Researcher: The target is a YopX protein domain-containing protein from Lachnospiraceae.

Target sequence: MRIRGFNEKKQEWVIIEITDGGAMVGLENWYDIASCSVGVSTEKADMRGKEVFQGDIILSYSTDIEMEIKYGCYQSYCPEDKCVMNNIGFYAVGETLKDMPIGPLDEYAIVIANTYGK

Starting minibinder: QISEEFRKLIEKIYDEFKKLIKKPKNKDNKNNPKDKVKKIFKLFKALVAIVKPAISSDKDLEYLERMYKEIEDEYDDFLKR

The predicted pose of the binder on its target:
């Protein structure tokens, strides 16, 4: 599991990796972190191989719409059951779109920004 | 599945925190144990803030809040040493 945060003193992103054994790689750089910058990796890459984190803003080449990557509860419609289903996980939010699962980001997405602005 | 992975992640961070506060003697080096404990505590708080809105179970929320309270109390005690 990989987690990012922005170090405001160094003006750079810091990544911590927490291994299955509980080791915290990169913890020495985890100081002066802006709390609103913290995001968890989707463990997926975009079309250019850039790792995508919660809080990233992507451009979708399938819809030409900018979307924010979020983690939490979101609703999806199941056509087979004709019902709205509640899901927990990573999802994408666009201004004109319903919340949707992120899917294979490397097939359609380019990270263009993030909600923290750095 | 995803909430279970985050619960395990939070528990691993809590366990590492407890290991560090139970090492009263250090090597007297520049890697101050207090600084490492502080960093882990801040990481724990950040992850709880991310996960808490995604919790739909009252049992899971109660468990998380209890763990949060316990780590805050232990952190405050550690800082008094």
């Amino acid at each position: 599991m990989r987690i990012r945060g922005f170090n405001e003193k160094k003006q750079e992103w810091v990544i911590i990796e927490i291994t299955d054994g509980g080791a915290m790689v990169g913890l020495e750089n985890w100081y002066d972190i802006a709390s609103c910058s913290v995001g968890v990796s989707t463990e997926k890459a975009d079309m250019r191989g850039k790792e995508v984190f919660q809080g990233d803003i992507i451009l979708s080449y399938s819809t030409d719409i900018e979307m924010e990557i979020k983690y939490g509860c979101y609703q999806s419609y199941c056509p087979e059951d004709k019902c709205v289903m509640n899901n927990i996980g990573f999802y994408a939010v666009g201004e004109t779109l319903k919340d949707m699962p992120i899917g294979p980001l490397d097939e359609y997405a380019i990270v263009i920004a993030n909600t923290y602005g750095k | 599945q995803i909430s279970e992975e985050f619960r395990k992640l939070i528990e691993k961070i809590y366990d590492e925190f407890k290991k560090l506060i139970k090492k009263p003697k250090n090597k007297d080096n520049k890697n101050n144990p207090k600084d490492k404990v502080k960093k882990i505590f801040k990481l724990f708080k950040a992850l709880v803030a991310i996960v808490k809105p995604a919790i739909s179970s009252d049992k899971d929320l109660e468990y998380l809040e209890r763990m949060y309270k316990e780590i805050e109390d232990e952190y405050d005690d550690f800082l008094k040493r």

Modeller: Every structure and every effect on binding here is a computed prediction, not a measurement.

Researcher: With the starting design as the template, what does K39A in the binder's second helix do?

Modeller: It is predicted to be neutral, so the template stays. K39 lies against the target's L27, W30 and Y31 and hydrogen-bonds to the backbone of its E28. Alanine keeps only L27 and W30. Elsewhere, binder I50 gains target Q54, and binder K12 stops packing against target D20. The lysine's extra contacts appear dispensable in this setting.

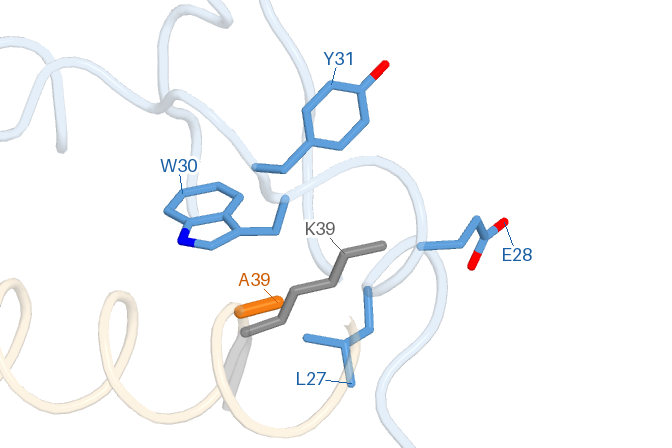
K39A, with the old side chain in gray, the new one in orange, and target L27, E28, W30 and Y31 in blue. Dashes in these pictures mark polar contacts in a single prediction; the discussion ignores those that don't recur across predictions.

Researcher: What about F6H with I13W, both in the first helix?

Modeller: Predicted affinity falls. In the template, F6 meets target M1, V40 and Y71, while I13 meets target I18 and M24. The mutant cannot be placed reliably on the target. Histidine may be too polar for its patch, or tryptophan too large, but the swaps cannot be judged separately.

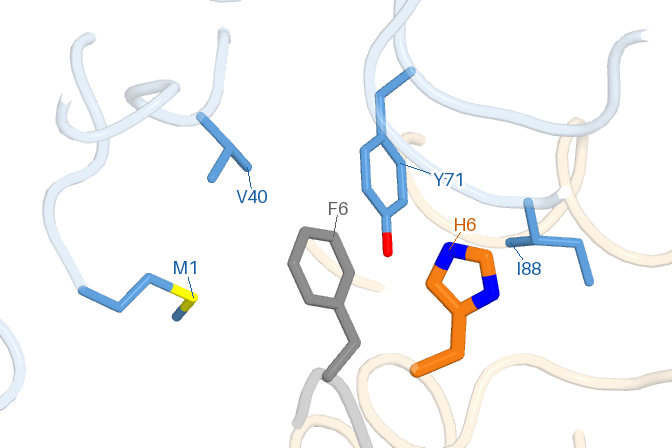
F6H beside target M1, V40, Y71 and I88.

Researcher: And L47Y, in the second helix?

Modeller: That mutant is expected to be a weaker binder. L47 rests on target I3, and with tyrosine no dependable binding arrangement emerges. A large ring with a polar tip probably fits this nonpolar spot poorly.

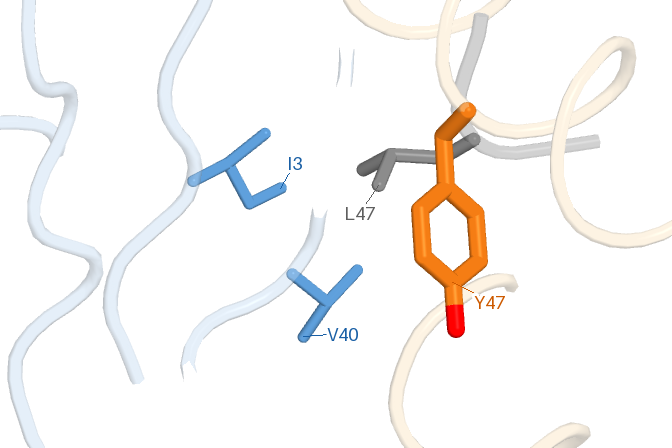
L47Y with target I3 and V40.

Researcher: How does E16M in the first helix fare together with L43N in the second?

Modeller: Predicted affinity falls sharply. E16 touches target M24, and L43 sits among target I3, I16 and W30. The mutant's placement is uncertain. Putting a polar amide into that hydrophobic cluster is a plausible cause, though E16M may contribute.

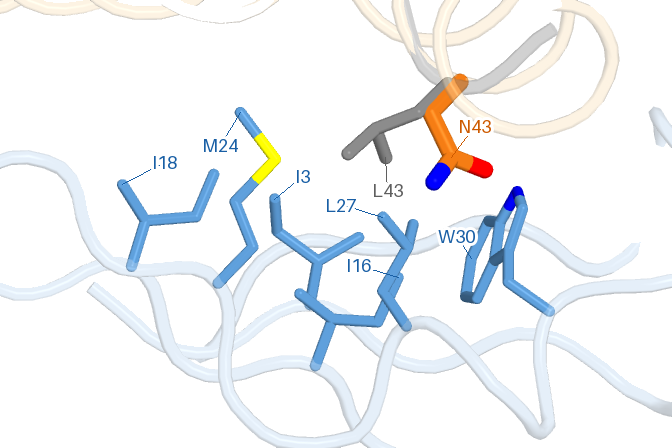
L43N laid onto the template's pose, among target I3, I16, I18, M24, L27 and W30.

Researcher: What does L47I do?

Modeller: Predicted affinity is essentially unchanged, and leucine stays. Isoleucine touches target I3 as leucine does, and binder I50 picks up target Q54. Taken with the tyrosine result, this suggests that a medium-sized aliphatic side chain suits the position, whichever way it branches.

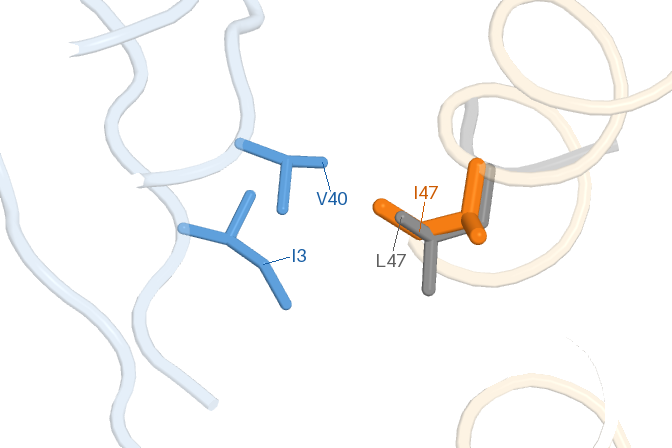
L47I next to target I3 and V40.

Researcher: What happens with K39F?

Modeller: It is predicted to be strongly deleterious, with no trustworthy bound structure. Phenylalanine cannot make lysine's hydrogen bond to target E28, but neither can alanine, which is tolerated on this template. The likelier problem is fitting a rigid ring beside target L27, W30 and Y31.

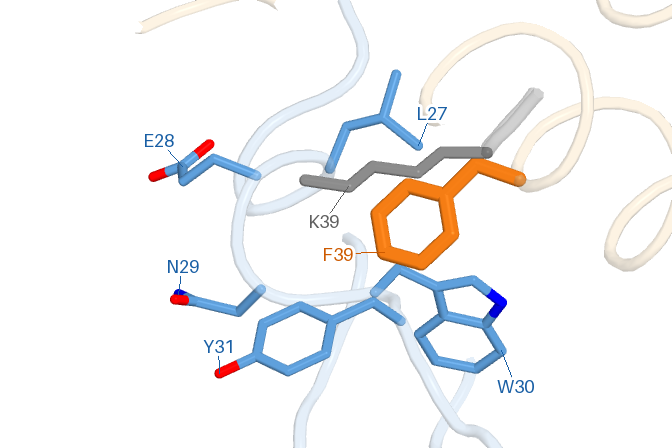
K39F with target L27, E28, N29, W30 and Y31.

Researcher: And K36R, about a turn earlier on that helix?

Modeller: The swap is predicted to be neutral and is not kept. K36 only grazes target L27, whereas arginine settles against it. Meanwhile, binder K12 loses its packing with target D20. The added contact brings no apparent net benefit.

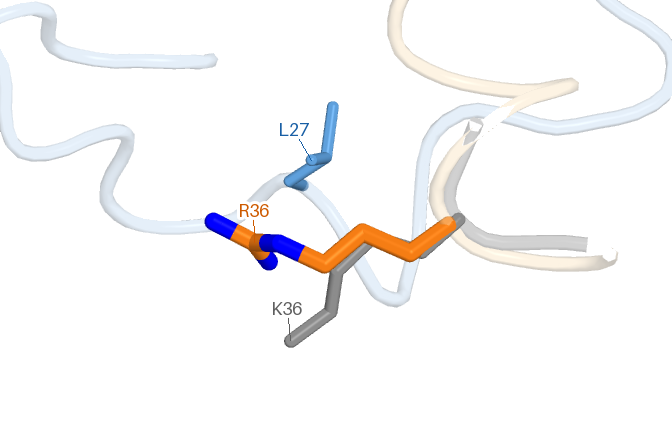
K36R beside target L27.

Researcher: What about K42I, also in the second helix?

Modeller: Predicted affinity rises greatly, and this mutant becomes the template. Lysine hardly reaches target W30, but isoleucine nestles against both W30 and I33. A branched hydrocarbon probably covers these nonpolar side chains better than a flexible, charged one.

Other contacts shift too. Binder L43 trades target I3 for I18, binder I50 gains target I3, and binder K39 adds packing against target E28. The binder's K12 and I13 stop packing against target D20 and I18, respectively.

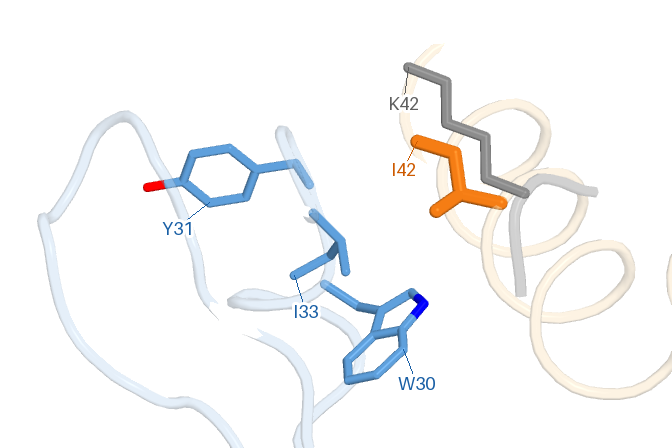
K42I with target W30, Y31 and I33.

Researcher: On that template, what comes of K39P with A54V, both in the second helix?

Modeller: The pair is expected to reduce affinity severely. Proline touches target L27 and W30, giving up Y31 and E28, hydrogen bond included. Valine keeps alanine's contact with target G72 but loses Y71. Binder I50 also comes away from target I3 and V38, and binder L43 from target I18. Proline may distort the helix, or valine may crowd a close approach, and either could unseat the residues between them.

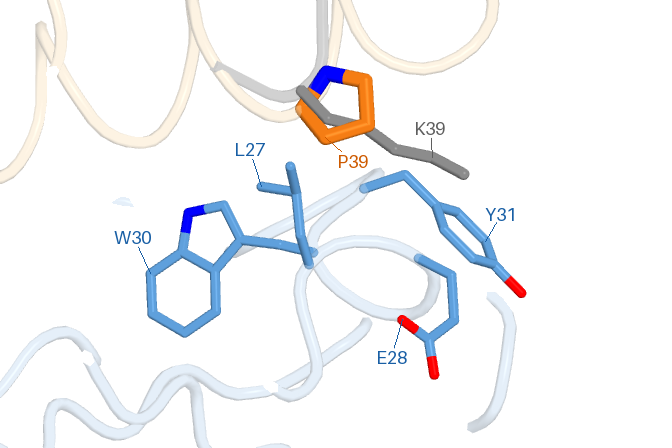
K39P near target L27, E28, W30 and Y31.

Researcher: What does K39A do now that the binder carries I42?

Modeller: Here it is predicted to be deleterious, so lysine stays. Alanine touches target W30 and Y31 and has a backbone hydrogen bond with W30, but loses L27 and E28. Binder I42 leaves target W30 and gains S35, binder K36 loses target L27, and binder L43 trades target I18 for I3. Lysine may help hold the arrangement in which I42 covers target W30, which would explain why the same swap is neutral on the starting design.

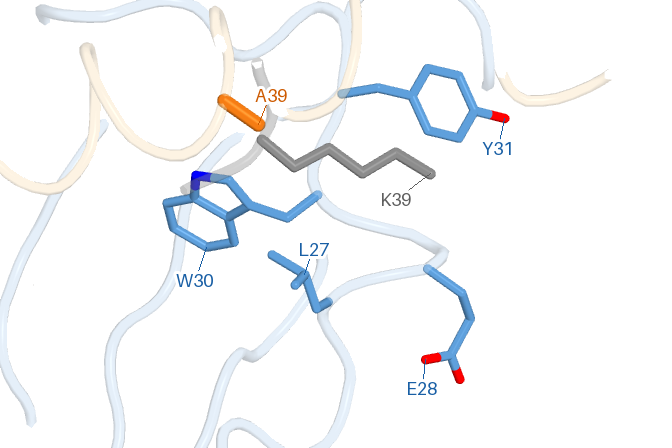
K39A alongside target L27, E28, W30 and Y31.

Researcher: How about the charge reversal E16K?

Modeller: Predicted affinity falls. Both side chains touch target M24, so the contacts do not explain it. An electrostatic effect is possible.

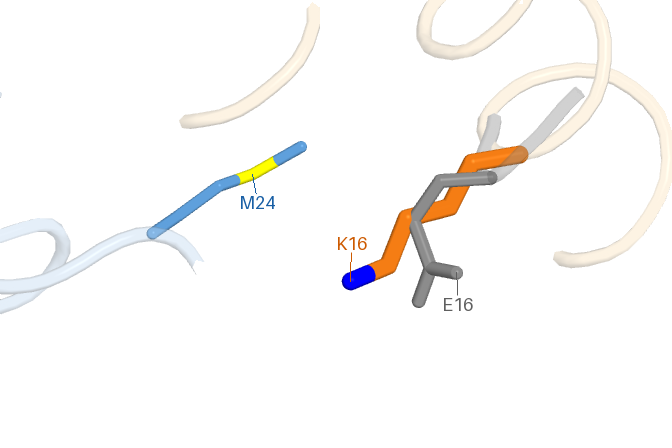
E16K beside target M24.

Researcher: What is the prediction for L43Y?

Modeller: This mutant is expected to be a much weaker binder. In the template, L43 is surrounded by target I16, I18, M24 and W30, and the tyrosine version finds no convincing placement. Burying a hydroxyl without a hydrogen-bond partner could be costly there.

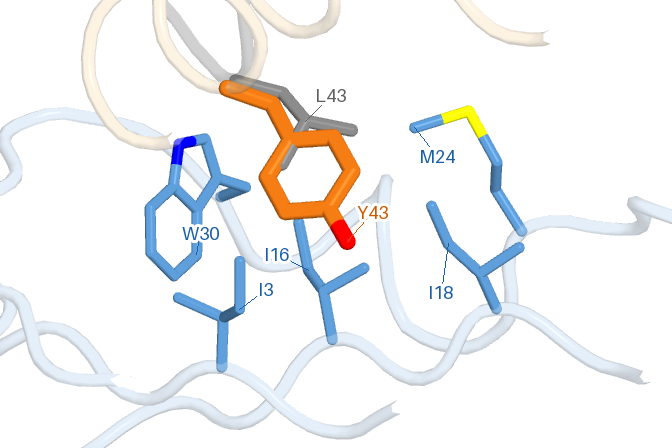
L43Y among target I3, I16, I18, M24 and W30.

Researcher: And L43F?

Modeller: It is expected to enhance affinity, and it joins K42I in the template. Phenylalanine keeps target I16, I18, M24 and W30 and also reaches I3, although binder L9 loses target M1. The ring seems to fill the hydrophobic pocket more fully. Since tyrosine differs only by its hydroxyl, that group's polarity or extra length is the likely trouble in L43Y.

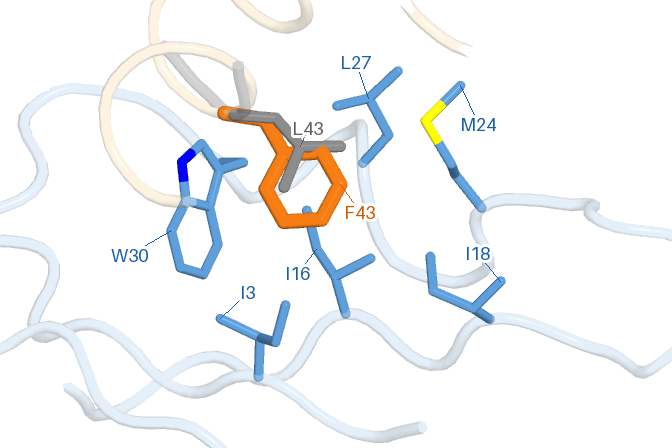
L43F among target I3, I16, I18, M24, L27 and W30.

Researcher: Further along the second helix, what does I50T do?

Modeller: Predicted affinity falls steeply. I50 lies against target I3, V38, V40 and Y71, while the mutant's binding mode is unresolved. Threonine branches similarly but is smaller and polar, so it probably covers this nonpolar surface poorly.

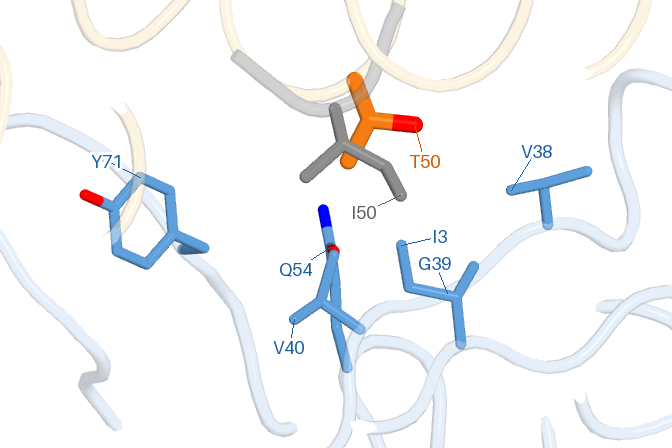
I50T with target I3, V38, G39, V40, Q54 and Y71.

Researcher: What about I2L and F6L together, in the first helix?

Modeller: The pair is predicted to be beneficial, and both swaps enter the template. L2 retains isoleucine's contacts with target Y71 and F90 and adds M1 and V40. L6 retains phenylalanine's contacts with target M1 and Y71 but gives up V40. Binder S3 also gains a backbone hydrogen bond with target Y71. The leucines may let this end of the helix sit more snugly, though neither can be credited alone.

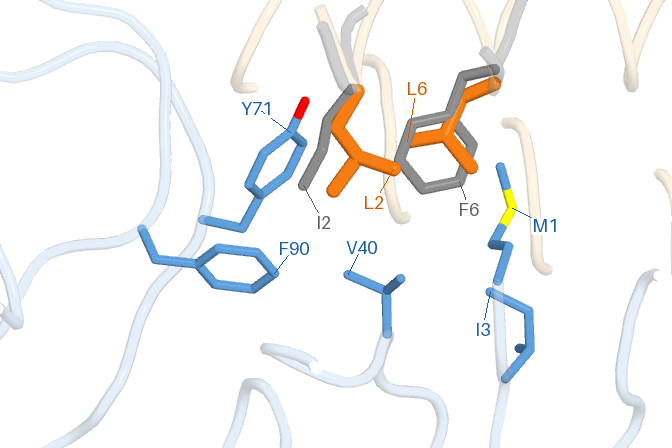
I2L and F6L with target M1, I3, V40, Y71 and F90.

Researcher: And the neighbouring swap, R7I?

Modeller: It is predicted to be neutral, so arginine remains. Neither side chain makes a consistent contact with the target, which probably explains the tolerance. Binder L2 loses target M1 without evident cost.

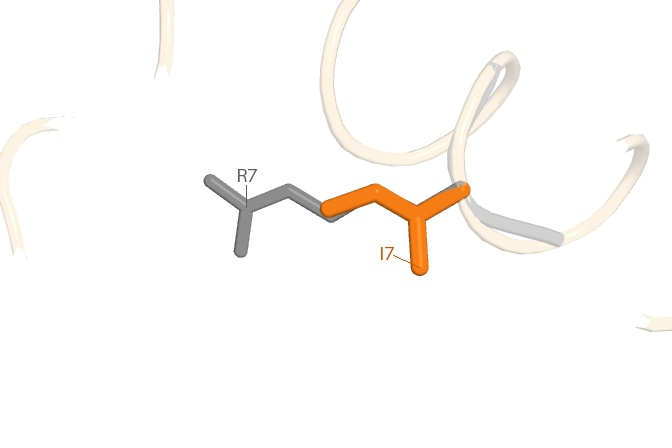
R7I, with no target residue close enough to be drawn.

Researcher: What does I50H do?

Modeller: It is expected to reduce affinity greatly. In this template I50 contacts target I3, V38, G39, V40 and Y71, and with histidine the complex cannot be modelled with confidence. As with threonine, a more polar side chain of different shape appears ill suited to this patch.

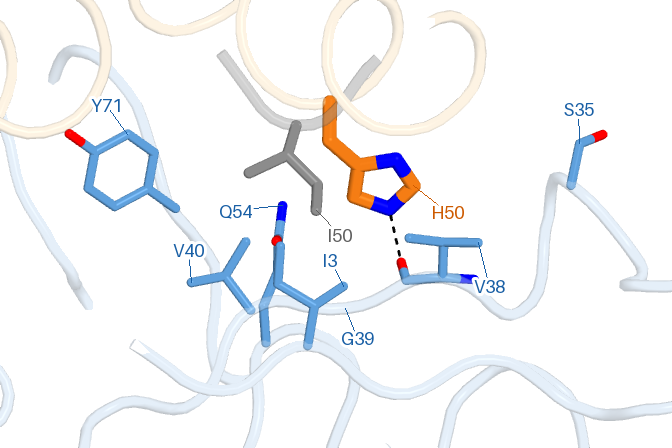
I50H among target I3, S35, V38, G39, V40, Q54 and Y71.

Researcher: Which design comes out best overall?

Modeller: The one carrying I2L, F6L, K42I and L43F. It is expected to be a much stronger binder than the starting design, and its interface is modelled with confidence.

Final sequence: QLSEELRKLIEKIYDEFKKLIKKPKNKDNKNNPKDKVKKIFIFFKALVAIVKPAISSDKDLEYLERMYKEIEDEYDDFLKR

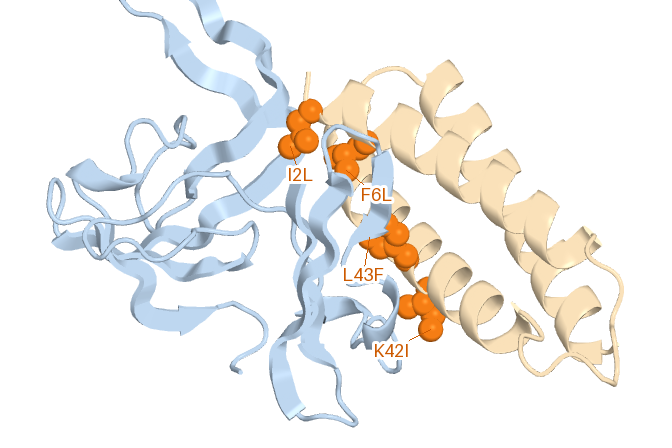
The whole final complex, with the target in pale blue, the binder in pale orange, and the side chains changed by I2L, F6L, K42I and L43F as orange spheres.

Researcher: So what does this target want from a binder?

Modeller: The predictions favor well-fitted hydrophobic side chains on both helices. On the binder's second helix, that means isoleucine at 42 against target W30 and I33, phenylalanine at 43 among target I3, I16, I18, M24 and W30, and isoleucine at 50 over target I3, V38, V40 and Y71. Leucine or isoleucine suits binder position 47. Once I42 is present, lysine is preferred at 39, where it hydrogen-bonds to the backbone of target E28. On the first helix, leucines at 2 and 6 are favored as a pair against the target's M1 and Y71 patch.

The predictions disfavor polar groups at binder positions 43 and 50, tyrosine at 47, phenylalanine at 39 and lysine at 16. They also disfavor F6H with I13W and K39P with A54V, though these are judged only as pairs.